The target, a DUF5615 domain-containing protein from Alphaproteobacteria: MKFLIDANLPDQLTREFVDAGHECTHVETILPRYSPDTTIARIANETGAVVVSRDSDYAQFSRDGLLTAPLIWVRLGNLRRAALAAAIRSRLPAIINSIEAGERIIVIR

The starting antibody Fv: VH: EVQLQQSGAELVRAGSSVKMSCKASGYYFTNYAINWVKQRPGQGLEWIGYINPDKGSTKYNEKFKGKTTLTVDKSSSTAYMQLRSLTSEDSAVYFCARLFSLFASDEGYYWGQGTTLTVSS VL: DISMTQGTSSLSARLGDRVTISCRASQDISNALNWYQQKPDGTVSLLIYYADYLASGVPSRFSGSGSGTDYSLTISTLEQEDIATYFCQQGYLLPYTFGGGTKLEIK

The site lies near the target's C-terminus, where a helix bearing R91, A94 and A101 turns through a loop at E103 and R104 into a strand leading to R109. Binder residues carry H: or L: for the heavy or light chain, numbered sequentially along each, while target residues have no prefix. Every structure and outcome here is a computed prediction, not a measurement.

We begin in CDR-H2, with I to V at position H:51 and N to F at H:52. The isoleucine has no steady target contact, and the asparagine rests against A101. With the starting design as the baseline, the pair sharply lowers predicted affinity. No reliable pose emerges, though we may suspect that a ring crowds the end of the helix.

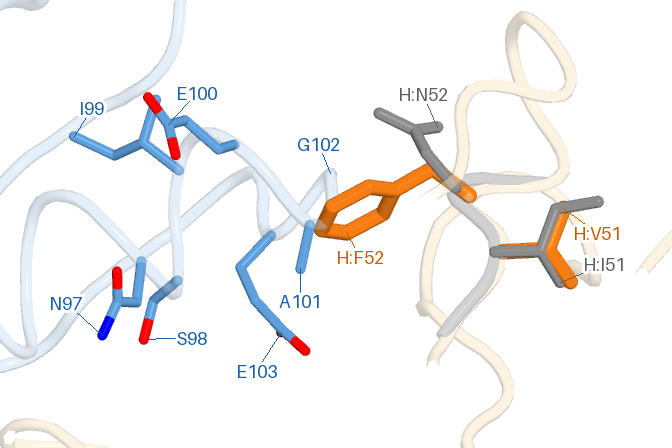
I to V at H:51 and N to F at H:52, overlaid near E100 and A101, with old side chains gray, new ones orange and target residues blue. Throughout, dashed lines are the polar contacts of just the one model drawn; only those that persist from model to model count as bonds in the text.

Next come N to W at H:31 and Y to H at H:32, in CDR-H1, where the old residues lie against R104 and E103 respectively. With both included, the binder is expected to outbind the start by far, and it becomes the current lead. H:W31 spreads over S62, R63 and R104 and forms a backbone hydrogen bond with R104. H:H32 and the backbone of H:A33 both hydrogen-bond to E103. Plausibly the indole suits the flat arginine groups and the histidine suits the carboxylate, but we cannot divide the credit.

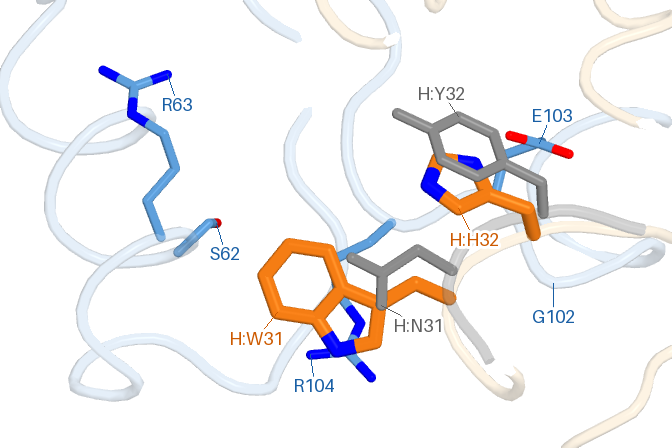
N to W at H:31 and Y to H at H:32, with S62, R63, E103 and R104.

Now take A to G at H:33. The alanine touches A101, and its backbone bonds to E103. The predicted verdict is favorable, and the lead takes on the glycine. The E103 bond survives, H:H32 gains a backbone bond with G102, and H:Y50 and H:N52 reach E100 and G102 respectively. Removing the methyl group apparently lets the two loops settle closer.

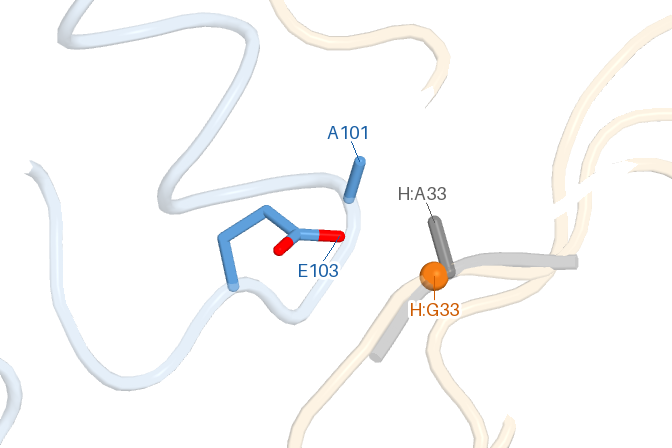
A to G at H:33, with A101 and E103.

In CDR-H3, consider F to Y at H:103, whose ring sits among R91, A94, I95, I106 and I108. Carrying it, the binder is predicted to bind like the current lead, which stays. The tyrosine shifts toward V107, I108 and R109, hydrogen-bonding to the backbones of V107 and R109. These gains may only offset the lost helix packing.

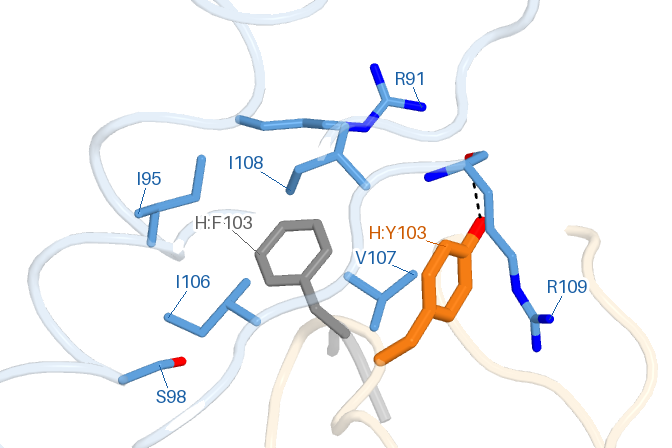
F to Y at H:103, with R91, I95, V107 and R109.

Another mutant combines A to D at H:104 with A to Y at L:32. Neither alanine steadily touches the target. The pair leaves modelled binding about unchanged and is set aside. H:D104 forms salt bridges with R75 and R109, and L:Y32 covers R91 and A94. However, L:Y50 loses its packing on R91 and L:Y53 its bond to R109, so the changes may cancel.

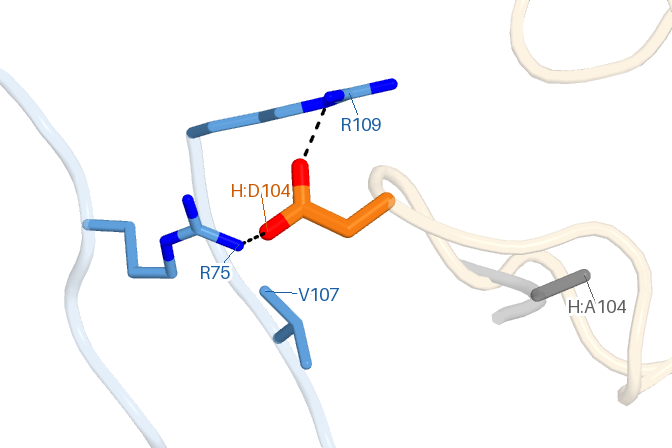
A to D at H:104, overlaid near R75, V107 and R109.

We now pair G to Q at H:33 with Y to W at L:50. The glycine backbone bonds to E103, while the tyrosine both touches and hydrogen-bonds to R91. Together the replacements probably impair binding severely. H:Q33 actually adds contacts with A101 and E103, but L:W50 loses the R91 hydrogen bond. That loss, or renewed bulk at H:33, could be responsible.

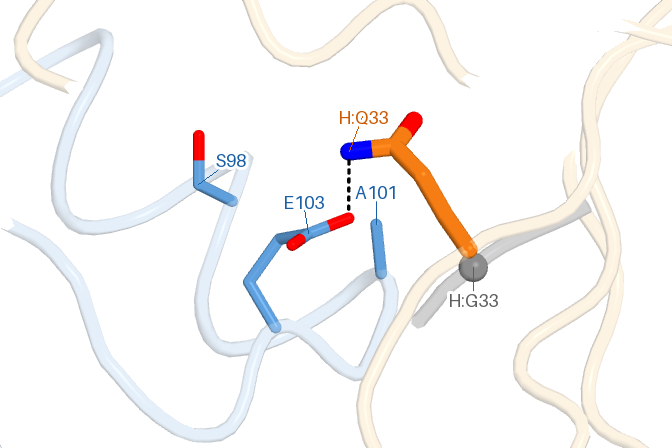
G to Q at H:33, with S98, A101 and E103.

A to Y at L:32 returns, alongside L to G at H:102, where the leucine only grazes A94. This pair raises predicted affinity, and both replacements enter the current lead. L:Y32 again covers R91 and A94, while H:G102 makes no steady contact. H:S105 gains I105 and L:Y92 bonds to the S90 backbone, although L:Y50 and L:Y53 give up contacts. The glycine may let CDR-H3 accommodate the new ring, but neither replacement is tested alone.

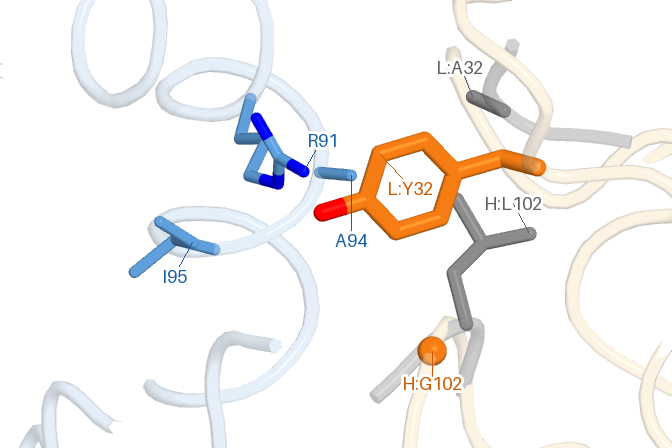
A to Y at L:32 and L to G at H:102, with R91, A94 and I95.

The next mutant has N to Y at H:52 and F to Y at H:103. In this lead, the asparagine bonds to the E100 backbone and touches A101 and G102, and the phenylalanine lies on V107 and R109. With these included, the binder is expected to fall far below the lead. The model cannot place it with confidence. Since H:Y103 was tolerated earlier, suspicion falls on H:52.

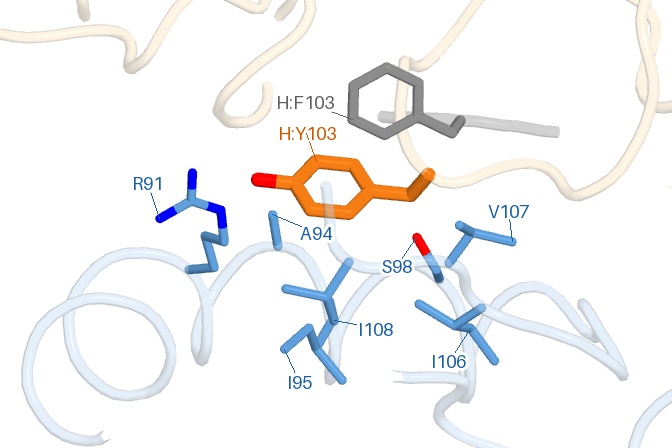
F to Y at H:103, with R91, I95, I106 and V107.

Consider S to D at H:105 with Y to V at L:92. The serine touches I105, and the tyrosine rests on P93 and hydrogen-bonds with S90 and N97. The computed verdict is strongly unfavorable. H:D105 merely brushes R109, L:V92 keeps only its backbone bond to N97, and H:F103 leaves V107. Valine probably lacks the reach, and a charge is a poor partner for isoleucine.

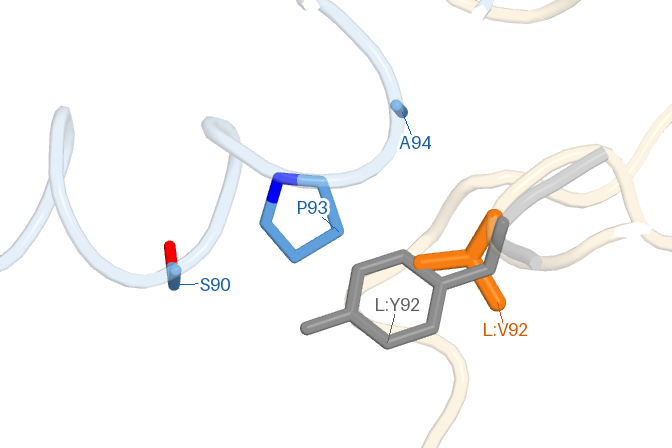
Y to V at L:92, with S90, P93 and A94.

Back in CDR-H2, we try P to F at H:53 and D to Y at H:54, where the old residues skim A101 and R104 respectively. Carrying these, the binder is predicted to bind far worse than the lead. Neither ring finds a steady partner, and H:W31 loses S62, R63 and its bond with R104. A new salt bridge from H:R98 to E103 does not compensate. Reshaping CDR-H2 may dislodge the neighboring loop.

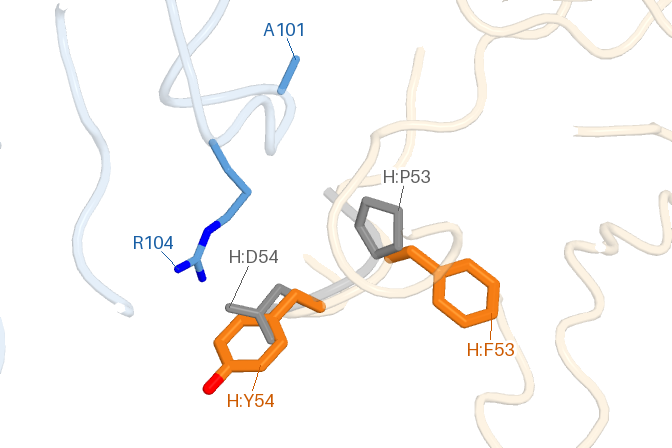
P to F at H:53 and D to Y at H:54, with A101 and R104.

Now G to L at H:33 accompanies S to E at H:57. The glycine holds E103 through its backbone, and the serine just reaches E100. The pair greatly weakens modelled binding, and no dependable pose remains. Leucine may obstruct the close approach, or the glutamate may repel E100.

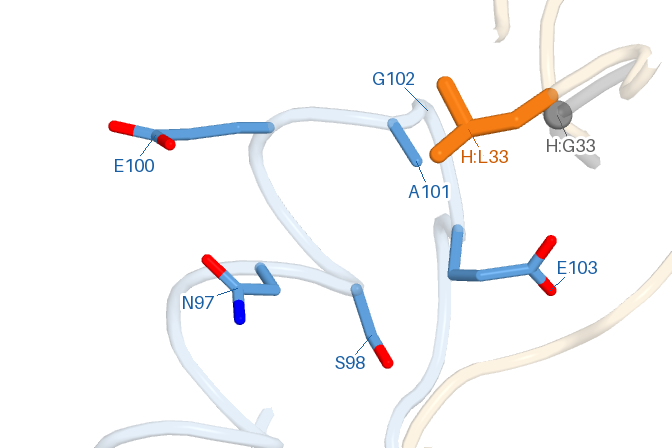
G to L at H:33, overlaid near A101, G102 and E103.

Take Y to E at H:50 with Y to F at L:53. The heavy-chain tyrosine lies across E100 and A101, and the light-chain one hardly meets R109. This combination probably impairs binding. L:F53 settles on R109, but H:E50 retains only A101, and the contacts of H:H32 with G102 and H:S105 with I105 disappear. An acid beside E100 is a likely liability.

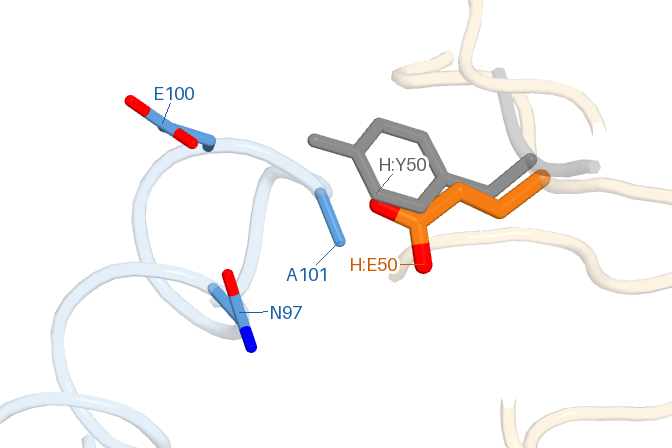
Y to E at H:50, with N97, E100 and A101.

Next we have N to L at H:52 and Y to D at L:32, replacing residues that meet E100 through G102, and R91 and A94, respectively. Against the current lead, predicted affinity drops steeply, with no trustworthy pose. Leucine cannot make asparagine's side-chain hydrogen bonds, and aspartate lacks tyrosine's broad face, so either could matter.

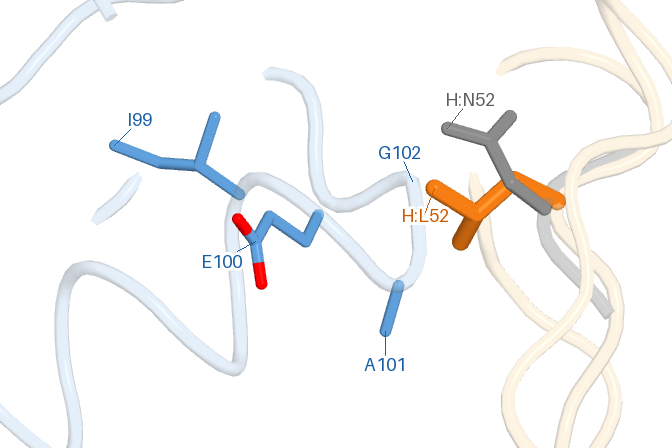
N to L at H:52, overlaid near E100, A101 and G102.

N to W at H:52 changes only the asparagine that bonds to E100 and touches A101 and G102. With it included, the binder is expected to underperform the lead by far, again without a credible pose. Here the effect belongs to one position. As with F, Y and L, we infer that this tight turn needs something small and polar.

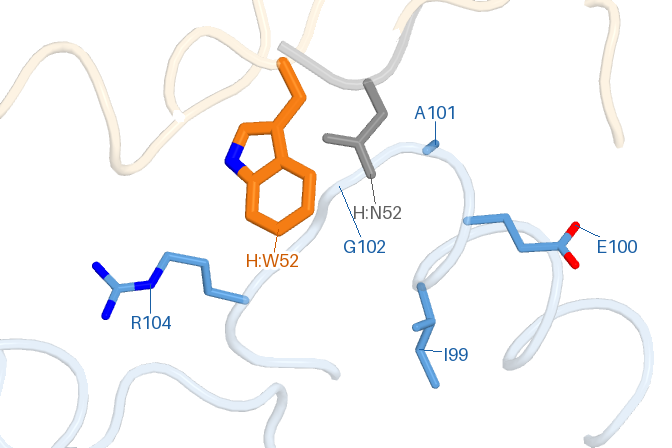
N to W at H:52, with E100, A101 and G102.

In CDR-H3, F to P at H:100 joins F to Y at H:103. The first ring touches S98, E103 and I106, the second V107 and R109. The predicted verdict is unfavorable. H:P100 has no steady contact, H:Y103 keeps only V107, and H:S105 leaves I105. The loop seems to loosen along the strand.

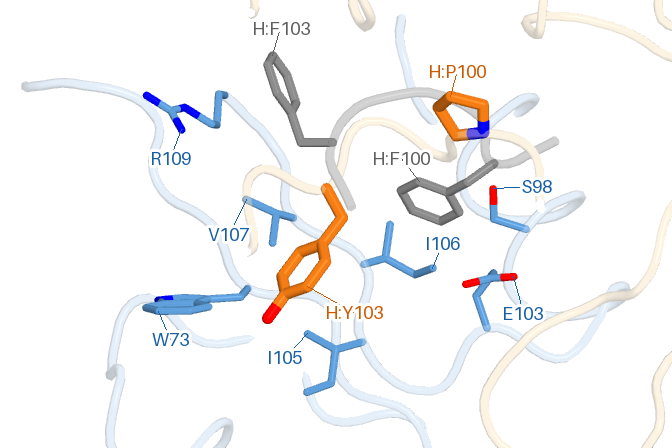
F to P at H:100 and F to Y at H:103, with S98, I106, V107 and R109.

We turn to H to N at H:32 and Y to M at L:32. The histidine engages G102 and E103, and the tyrosine covers R91 and A94. Carrying both, the binder is modelled as binding much worse than the lead. L:M32 keeps the same partners. H:N32 still hydrogen-bonds to E103 but loses the packing there and the G102 bond, while H:W31 loses I105. The histidine ring may therefore supply fit as well as polarity, though the methionine could contribute to the decline.

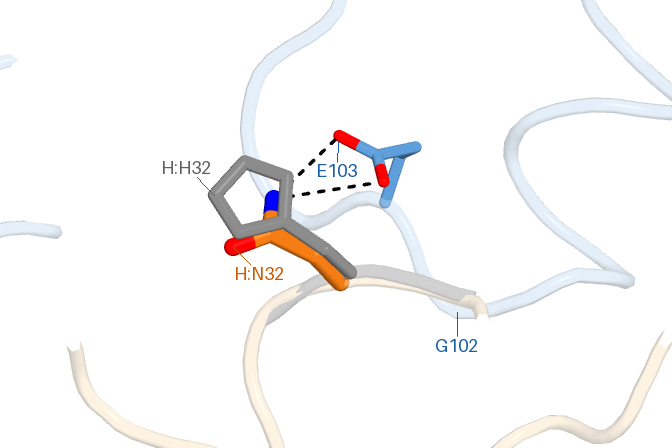
H to N at H:32, with G102 and E103.

Now I to V at H:51 is paired with S to F at H:101. The isoleucine grazes A101, and the serine grazes A94 and S98. The pair leaves predicted binding essentially unchanged and is not kept. H:V51 still grazes A101 and H:F101 only S98, so both positions look peripheral. This also points to H:F52 as the problem in our first mutant.

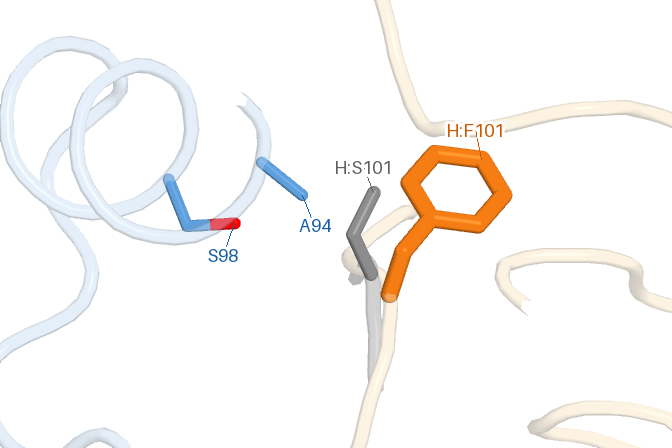
S to F at H:101, with A94 and S98.

F to P at H:100, on its own, removes the ring touching S98, E103 and I106. It probably makes no difference to binding, and the lead stands. The proline has no steady contact, so the contacts do not explain this tolerance. The earlier decline apparently required H:Y103 as well.

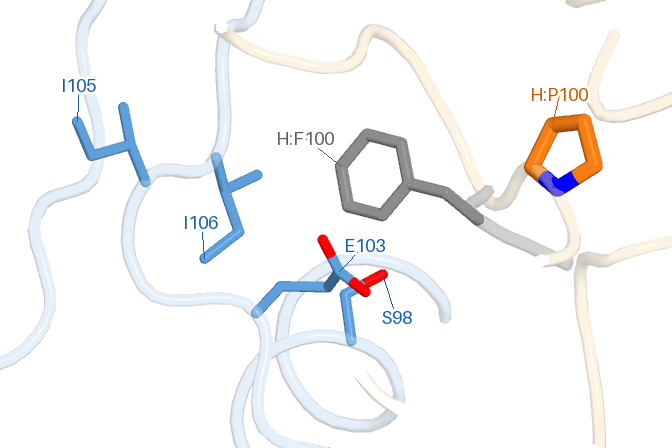
F to P at H:100, with S98, E103 and I106.

The best design overall carries H:W31, H:H32, H:G33, H:G102 and L:Y32. It has a confidently modelled interface and is predicted to bind far better than the start.

Its sequence: VH: EVQLQQSGAELVRAGSSVKMSCKASGYYFTWHGINWVKQRPGQGLEWIGYINPDKGSTKYNEKFKGKTTLTVDKSSSTAYMQLRSLTSEDSAVYFCARLFSGFASDEGYYWGQGTTLTVSS VL: DISMTQGTSSLSARLGDRVTISCRASQDISNYLNWYQQKPDGTVSLLIYYADYLASGVPSRFSGSGSGTDYSLTISTLEQEDIATYFCQQGYLLPYTFGGGTKLEIK

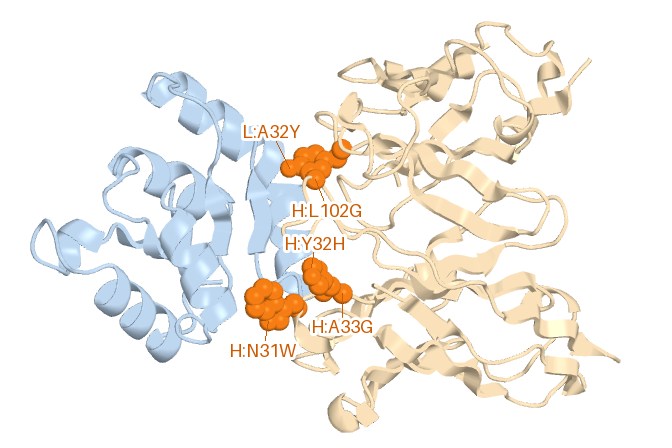
The final complex, with the target pale blue, the binder pale orange and side chains that differ from the start as orange spheres.

The predictions favor a close fit around the target's turn from E100 to R104. That means a broad aromatic at H:31 over R63 and R104, a hydrogen-bonding ring at H:32 against E103, glycine at H:33, and the small, polar asparagine at H:52. Tyrosines at H:50, L:32, L:50 and L:92 line the helix, and an aromatic at H:103 meets the strand, with glycine beside it, although the evidence for these comes mostly from paired replacements. H:51, H:100 and H:101 appear more forgiving.

The predictions argue most clearly against large or hydrophobic residues at H:52. More tentatively, they disfavor bulk at H:33, H:53 and H:54, acids near E100, and changing both CDR-H3 phenylalanines at once. Added contacts, even salt bridges, are not expected to help by themselves when existing ones are displaced.